Side-chain changes in a nanobody designed against an archaeal SCP2 domain

The target is an SCP2 domain-containing protein from unclassified Candidatus Altiarchaeales, possibly one domain of it: MEININYKAVEARRNYFPEGNVEIRNNATITNMSKKDDKFEVSFVFTANFEPNIGVIRLEGEMSMLNLNEEDKHAVGEWEKSGRKKMPDAMMQKINHIMISNCMIEATVLSRDVKLPAPLPPIIPPQPAGKKEDNKFTGSYIR

The starting nanobody, numbered sequentially along its chain, is: EVQLVESGGGVVQPGGSLRLSCVASRINLEFYALAWYRQTPGNQRDWLATISTKANAMYADSVKGRFTVSRDNAKNTVYLQMNSLRPEDTALYYCRDYLDLYWGQGTLVTVSS

A model of the two together, with the target as the first chain:
Amino acid sequence: MEININYKAVEARRNYFPEGNVEIRNNATITNMSKKDDKFEVSFVFTANFEPNIGVIRLEGEMSMLNLNEEDKHAVGEWEKSGRKKMPDAMMQKINHIMISNCMIEATVLSRDVKLPAPLPPIIPPQPAGKKEDNKFTGSYIR
Amino acid sequence: EVQLVESGGGVVQPGGSLRLSCVASRINLEFYALAWYRQTPGNQRDWLATISTKANAMYADSVKGRFTVSRDNAKNTVYLQMNSLRPEDTALYYCRDYLDLYWGQGTLVTVSS
């Protein structure tokens, strides 16, 4: 399976320099899923919010998945049979894992550019499958 | 280290039944989708069934109606119930997580008279 990510919009903003603890809240939302020919595409918005009003990192883009294996093809086939309404839970978990992992790498790079702490959560068990992921944790920032 | 261990394989006659188990150590399976695969010598691994964290199952057409995947989170185990076995079901059977992080070593199923 081949995965390509194309970020359409990237925003990193720091309103204040953080002092002490910063509450970091990561969110991921799938805004569209589509299939054309042999390409399955997922459109998304990822945000890392640095609270209270300290800053934000926002990524908007598309993830393309090519050369799906038999298991993934079956899941996409079931999604298509549902009128493109319901993706099987296991495939949703895979999509979210890949999308969030890639967004976290990009968000970490951007956080350094604007002097925000890395928006990396503590080690947490994999989240259940879903269209939206919401993780909240507290980071300490020391300069 | 994390391990997935398959068991329950053996020799069975055509038309018989067998239940395979996949037991995990050092991870809690309740947070992982798991899949069953099989392989014969010289062939690629064939996907058979996947069970989600919510216990929803998908099946390959070749085994639908004959095989049932289930999970028991209290025992940290996923099962493959195989009914109406045929000689072509003879293979080494593997479990793996759906994210391809962990694989078992496999358990051998032989269907023969």
């Amino acid at each position: 399976m081949e995965i390509n990510i194309n970020y359409k919009a990237v925003e990193a903003r720091r309103n204040y320099f953080p002092e002490g603890n910063v509450e970091i809240r990561n969110n991921a939302t799938i805004t569209n899923m589509s299939k054309k020919d042999d390409k399955f595409e997922v459109s998304f918005v990822f945000t890392a919010n640095f609270e209270p009003n300290i800053g934000v990192i926002r990524l908007e883009g598309e993830m393309s998945m090519l050369n799906l294996n038999e298991e993934d093809k079956h899941a996409v086939g079931e999604w298509e049979k549902s009128g493109r309404k319901k993706m099987p839970d296991a495939m949703m978990q895979k999509i979210n894992h890949i999308m969030i992992s890639n967004c976290m790498i990009e968000a970490t790079v951007l956080s350094r550019d604007v002097k925000l702490p890395a928006p990396l959560p503590p080690i947490i068990p994999p989240q259940p499958a879903g269209k939206k992921e919401d993780n909240k944790f507290t980071g300490s920032y020391i300069r | 280290e994390v391990q997935l261990v398959e068991s329950g394989g053996g020799v069975v006659q055509p038309g018989g039944s067998l239940r395979l188990s996949c037991v995990a150590s050092r991870i809690n399976l309740e947070f992982y989708a798991l899949a069953w695969y099989r392989q014969t010598p010289g062939n690629q691994r064939d996907w058979l069934a996947t069970i989600s964290t919510k216990a929803n199952a998908m099946y390959a057409d070749s085994v639908k109606g004959r095989f049932t995947v289930s999970r028991d989170n209290a025992k940290n185990t996923v099962y493959l119930q195989m009914n109406s076995l045929r000689p072509e079901d003879t293979a080494l059977y593997y479990c793996r997580d759906y994210l391809d992080l962990y694989w078992g070593q496999g358990t051998l199923v032989t269907v023969s008279s």

Everything said here about binding comes from computed structures and computed outcomes, with nothing measured.

The first mutant has asparagine in place of Ser52, a residue in the binder's CDR2 loop that rests against the target's Asp89 and Ala90. The Asn52 variant probably binds much less strongly than the starting design, which remains the parent sequence. The prediction no longer settles on a reliable position for the nanobody, so no new contacts can be read. Serine is very small, and a likely explanation is that the longer amide side chain has no room here.

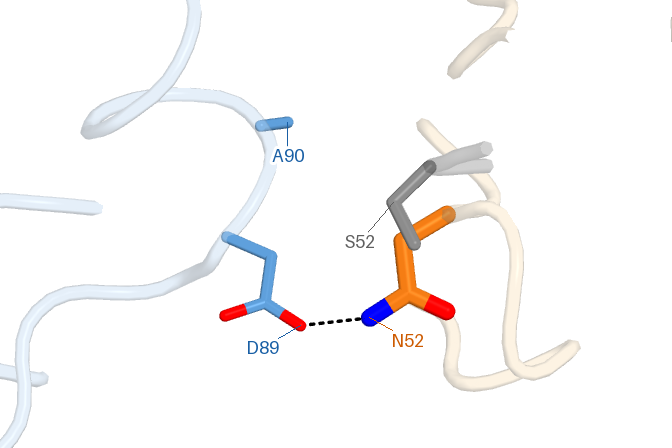
Asparagine in place of Ser52 beside the target's Asp89 and Ala90, with the old side chain gray, the new one orange and target residues blue. Only one of the repeated predictions is pictured each time, with dashes for its possible hydrogen bonds; only those that persist from model to model count as bonds in the text.

Next comes valine in place of Tyr98, in CDR3. The tyrosine lies against the target's Glu71, Ala90, Met91 and Lys94 and forms a hydrogen bond with Asp72. For binding to the target, this change is predicted to be very harmful. The nanobody shifts, Val98 makes only a backbone hydrogen bond to the target's Lys94, and the binder's Phe31 loses its backbone hydrogen bond to the target's Gln93. Valine has neither a broad ring nor a hydroxyl group, so it presumably cannot cover the same surface or reach the same polar partner.

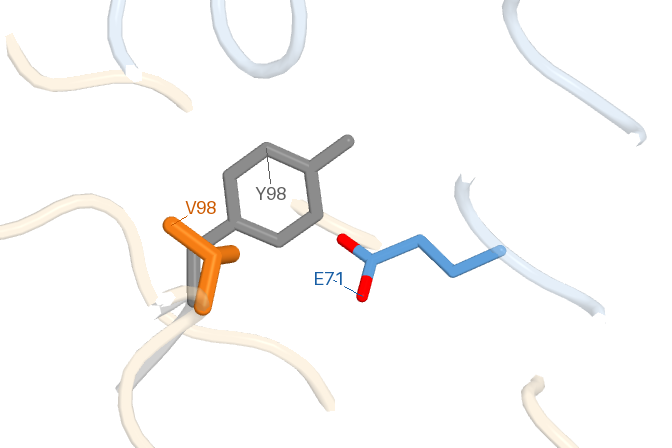
Valine in place of Tyr98 near the target's Glu71, with the old binder laid onto the new pose.

Now consider threonine in place of Ser52, the binder residue next to the target's Asp89 and Ala90. In the Thr52 variant, the modelled bond with the target is far weaker than in the parent sequence. Again there is no trustworthy bound arrangement. Threonine keeps the hydroxyl and adds only a methyl group, so together with the asparagine result this suggests a tight limit on size.

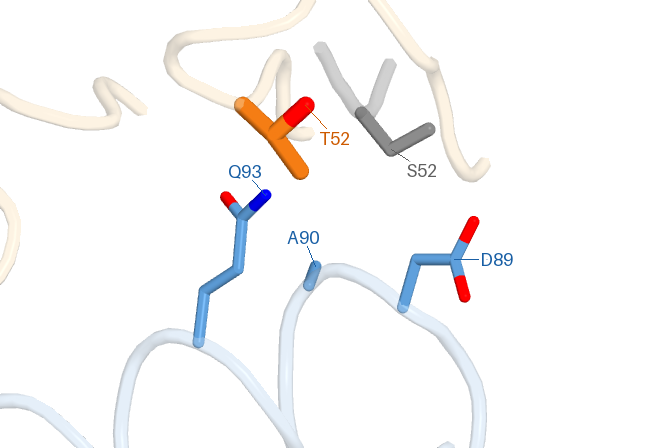
Threonine in place of Ser52, with the target's Asp89, Ala90 and Gln93.

Another CDR2 mutant has methionine in place of Lys54, whose side chain leans on the target's Asp89. My read is a probable loss in affinity. Met54 only grazes Asp89. The binder's Thr53 gains a hydrogen bond to the target's Gln93, but its Phe31 loses the backbone bond to that residue and its Ala33 comes away from the target's Ala90. Methionine is about as long as lysine but uncharged, so the positive charge may be what suits this acidic neighbor.

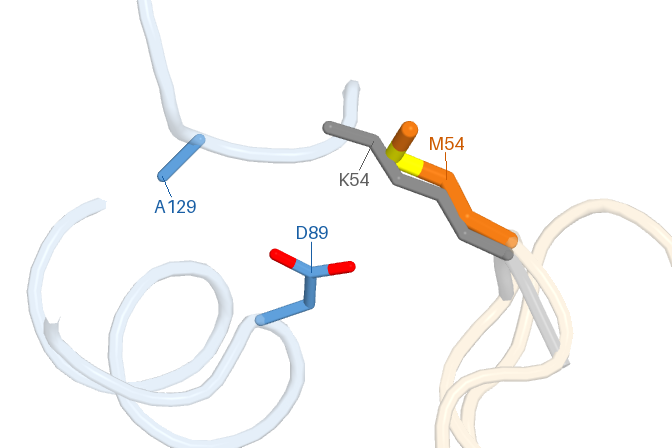
Methionine in place of Lys54, with the target's Asp89 and Ala129.

In CDR1, we put tyrosine in place of Phe31, which bonds through its backbone to the target's Gln93 and touches the target's Pro125. The Tyr31 variant probably binds about as strongly as the parent sequence, and the change is not carried forward. The hydrogen bond survives, while the proline contact disappears. A backbone bond need not depend on the side chain, and the proline contact seems to add little.

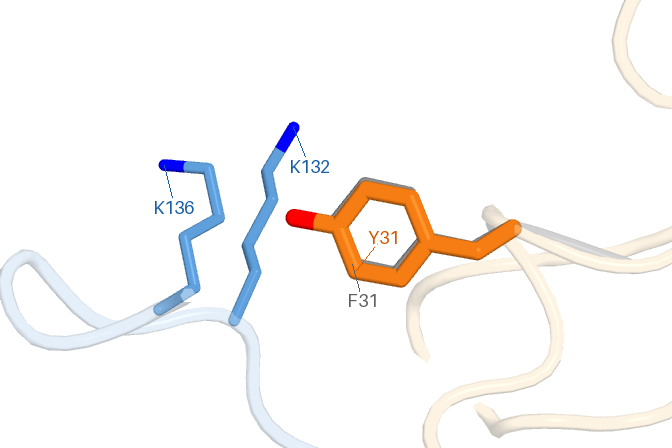
Tyrosine in place of Phe31, with the target's Lys132 and Lys136 and the old binder laid onto the new pose.

The following mutant has alanine in place of Thr53, a CDR2 residue that just brushes the target's Gln93. The change is predicted to benefit binding, and this mutant becomes the parent sequence. Ala53 itself has no consistent contact with the target, but over in CDR3 the binder's Tyr98 gains a hydrogen bond to the target's His97. The effect therefore looks indirect: trimming a branched side chain may let the loops settle differently against the target.

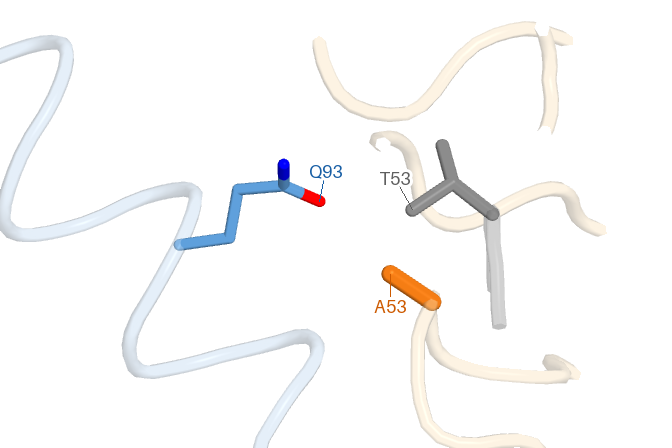
Alanine in place of Thr53 near the target's Gln93.

With Ala53 retained, we try histidine in place of Arg96 in CDR3. In this parent, the arginine forms a salt bridge with the target's Glu71, although it also lies near the target's positively charged Lys94. In the His96 variant, the predicted bond with the target is far weaker than in the parent sequence. The nanobody cannot be placed with any certainty. Histidine is shorter and mostly neutral, so it probably cannot replace the salt bridge, and any relief from repulsion by Lys94 seems insufficient to compensate.

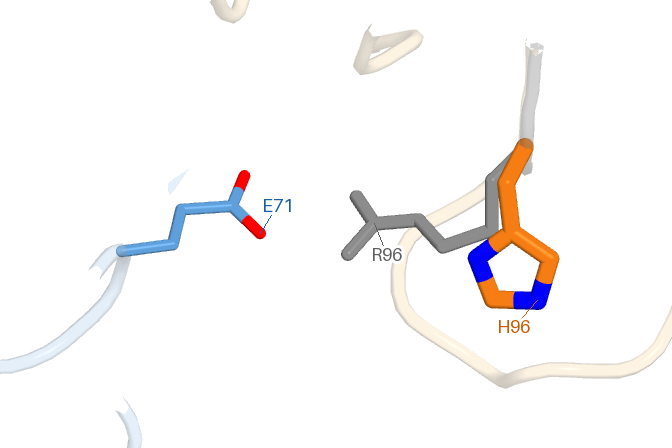
Histidine in place of Arg96 near the target's Glu71, with the variant laid onto the earlier design's pose.

Aspartate in place of Glu30 shortens a CDR1 side chain that makes no lasting contact with the target. Here I expect a loss in affinity. Asp30 also stays out of contact, yet hydrogen bonds vanish elsewhere, between the backbone of the binder's Ala33 and the target's Gln93, and between the binder's Tyr98 and the target's His97. Direct contacts do not explain this, though a change in loop shape might.

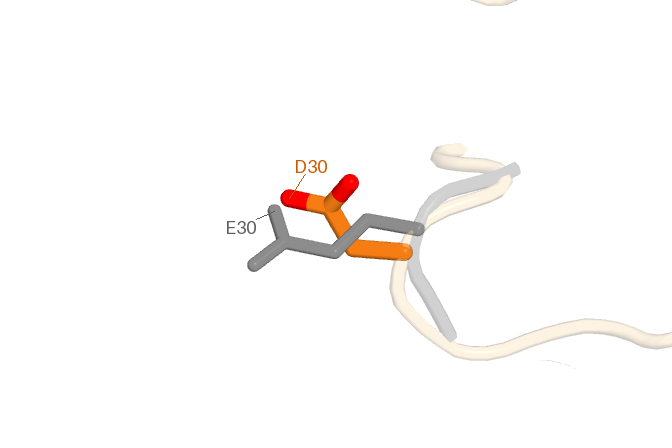
Aspartate in place of Glu30, with the old binder laid onto the new pose and no target residue close enough to draw.

Also in CDR1 is arginine in place of Tyr32, which in the current parent only skims the target's Gln93. The Arg32 variant probably binds much less strongly. No dependable complex emerges. So light a contact hardly accounts for so large an effect, and it may be that the aromatic ring supports the binder's own loop in a way that a flexible, charged chain cannot.

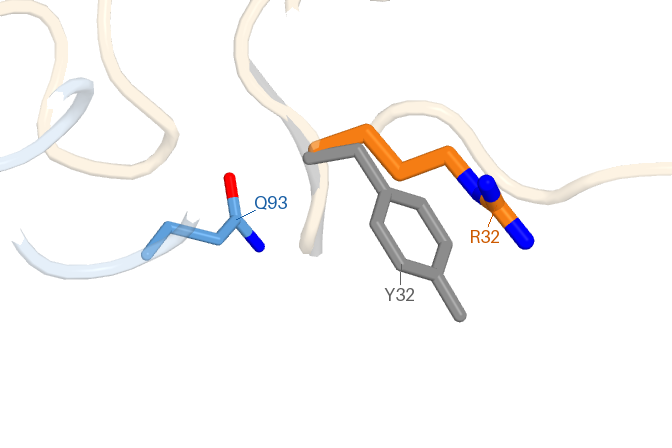
Arginine in place of Tyr32 near the target's Gln93, with the variant laid onto the earlier design's pose.

At the same position, asparagine in place of Tyr32 puts a small, neutral side chain where the ring skims the target's Gln93. For binding, this change is computed to be harmful, though less so than arginine. Asn32 keeps the same faint contact, so the contacts again offer no explanation. Both replacements remove the ring, which fits the idea that it has a structural role.

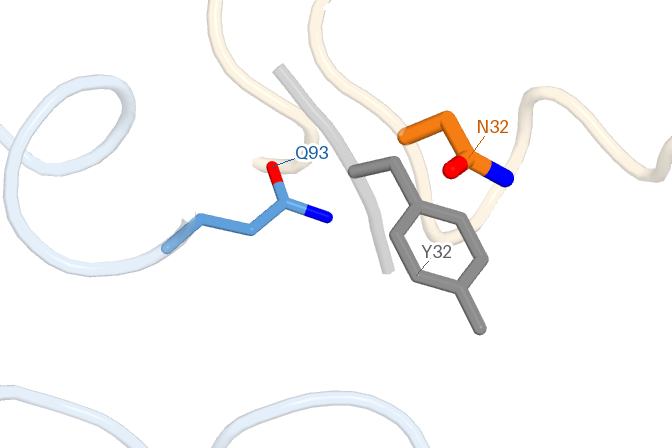
Asparagine in place of Tyr32 beside the target's Gln93.

One residue along, we put serine in place of Ala33. This CDR1 alanine sits against the target's Ala90 and makes a backbone hydrogen bond to the target's Gln93. In the Ser33 variant, the modelled bond with the target is stronger than in the parent sequence, so serine is carried forward along with Ala53. Both contacts persist and no new one appears, leaving the gain without a clear cause. Serine is plausibly small enough to fit beside Ala90 while offering a hydroxyl to polar surroundings.

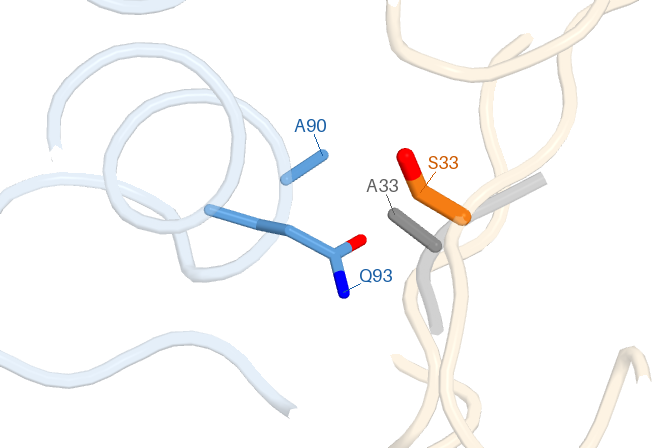
Serine in place of Ala33, with the target's Ala90 and Gln93.

We return to CDR3 with aspartate in place of Tyr98. In this parent the tyrosine lies along the target's Gln93 and His97 and is hydrogen-bonded to His97. My read is probably a large loss in affinity. Asp98 makes only glancing contact with the target's Gln93 and Lys94, and the binder's Ser33 loses its hold on the target's Ala90 and Gln93. The binder's Asp100 also moves away from the like-charged Glu71 of the target, without rescuing the result. As with valine, a short side chain seems unable to fill the space that the ring occupies.

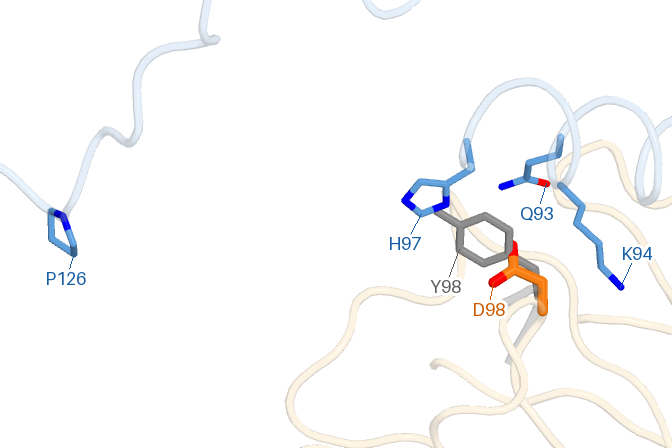
Aspartate in place of Tyr98, with the target's Gln93, Lys94, His97 and Pro126.

Nearby, serine in place of Asp100 removes a CDR3 charge that forms a salt bridge with the target's Lys94 but also sits close to the target's acidic Glu71. The Ser100 variant probably binds far less strongly. Its position on the target becomes uncertain. The likely lesson mirrors that of the binder's Arg96: where opposite target charges lie close together, attraction to one can be worth more than repulsion from the other.

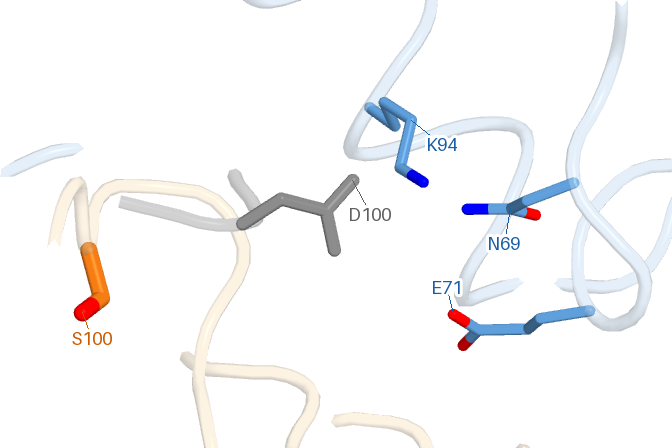
Serine in place of Asp100, with the target's Asn69, Glu71 and Lys94 and the variant laid onto the earlier design's pose.

Now take asparagine in place of Ala35, at the end of CDR1, where the alanine scarcely reaches the target's Glu71. For binding to the target, this change is predicted to be beneficial, and Asn35 joins Ser33 and Ala53 in the parent sequence. The asparagine presses against Glu71 and forms a hydrogen bond with it, as an amide reaching a carboxylate readily can.

The neighbors adjust as well. The binder's Tyr37 closes on the target's Glu71, its Trp47 gains a backbone hydrogen bond to the target's Glu70, and its Lys54 meets the target's Asp89. In exchange, the binder's Thr50 gives up Glu71, and its Ser33 loses the backbone bond to the target's Gln93. The improvement probably reflects a better overall fit around Glu71.

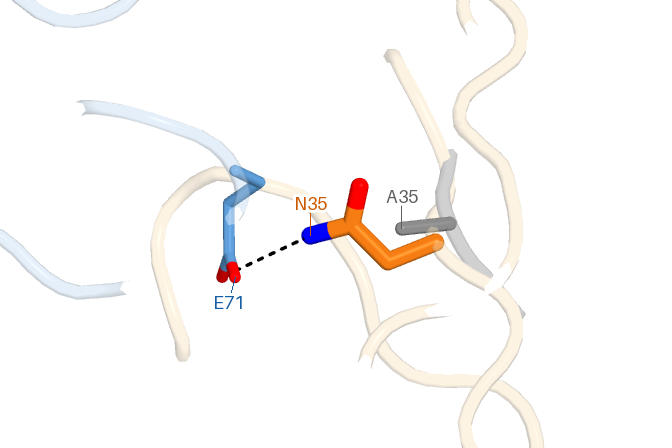
Asparagine in place of Ala35 beside the target's Glu71.

Phenylalanine in place of Tyr59 removes a hydroxyl from a CDR2 residue at the fringe of the target's His74. In the Phe59 variant, the computed bond with the target is weaker than in the parent sequence. The light contact with His74 is unchanged. Elsewhere, the binder's Tyr32 picks up the target's Pro126, and its Ser33 and Tyr98 engage the target's Gln93. However, the binder's Asn35 lets go of the target's Glu71, and its Lys54 leaves the target's Asp89. These losses may outweigh the gains, although the contacts do not show why a missing hydroxyl causes them.

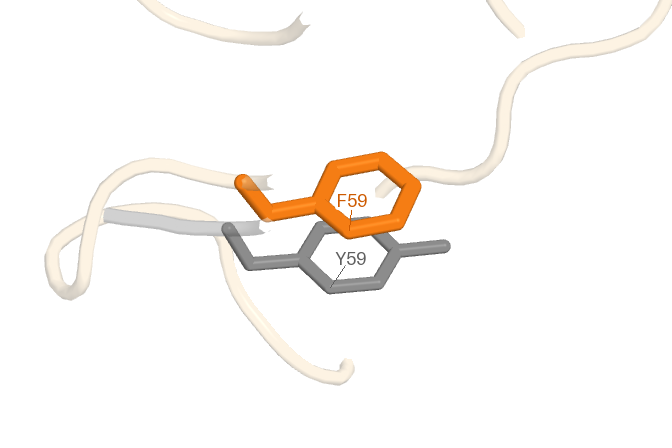
Phenylalanine in place of Tyr59, with no target residue close enough to draw.

Back at the target's Asp89, we put proline in place of Lys54, the CDR2 residue resting against it. I read this as probably a large loss in affinity. The prediction yields no convincing placement. Like methionine, proline removes the positive charge, and its ring also constrains the backbone, which may distort the loop and explain the greater penalty.

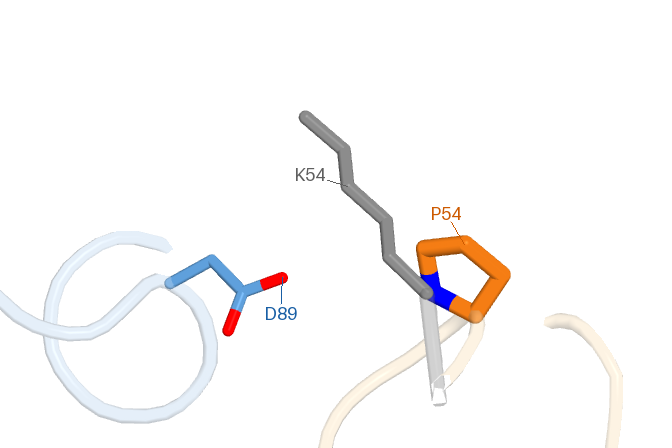
Proline in place of Lys54 near the target's Asp89, with the variant laid onto the earlier design's pose.

The best design overall carries serine in place of Ala33, asparagine in place of Ala35 and alanine in place of Thr53. It is predicted to bind far better than the starting nanobody, and its interface is modelled with confidence. Its sequence is: EVQLVESGGGVVQPGGSLRLSCVASRINLEFYSLNWYRQTPGNQRDWLATISAKANAMYADSVKGRFTVSRDNAKNTVYLQMNSLRPEDTALYYCRDYLDLYWGQGTLVTVSS

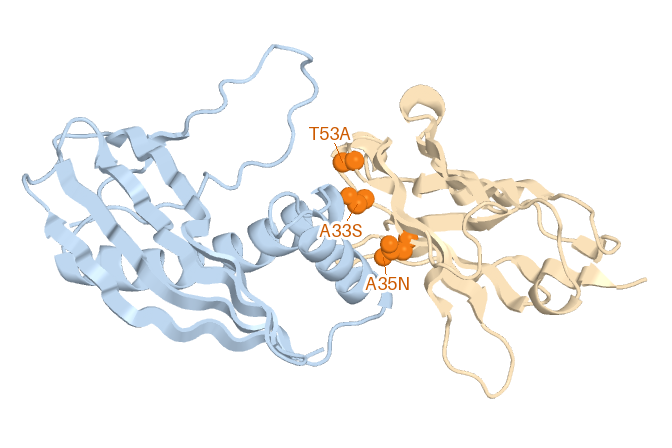
The whole final complex, with the target pale blue, the binder pale orange and the side chains that differ from the start as orange spheres.

The predictions favor a binder that covers two mostly helical stretches of the target, Glu70 to Ala75 and Pro88 to His97. The target's Glu71 is central and suits hydrogen-bond donors, here the binder's Asn35 and Tyr37. The binder's Tyr98 bridges the two stretches, contacting the target's Glu71, Asp72, Ala90, Met91 and Lys94, so that position appears to need a large aromatic side chain. The binder's Trp47, Met58 and Leu99 supply further bulky contacts, at the target's His74, Pro88 and His97 respectively, though none of these was varied.

Around the target's Asp89, Ala90 and Gln93, the predictions favor small side chains on the binder: serine at 33 and 52, with alanine at 53. In the final model these serines form hydrogen bonds with Gln93 and Asp89 respectively, while the binder's Asn56 and Lys54 also meet Asp89. The predictions argue against enlarging the binder's Ser52, shrinking Tyr98, or removing the charges of Lys54, Arg96 and Asp100, even though the last two form no salt bridge in the final model. They also favor keeping the binder's Glu30, Tyr32 and Tyr59, which hardly contact the target but may help hold the binding loops in shape.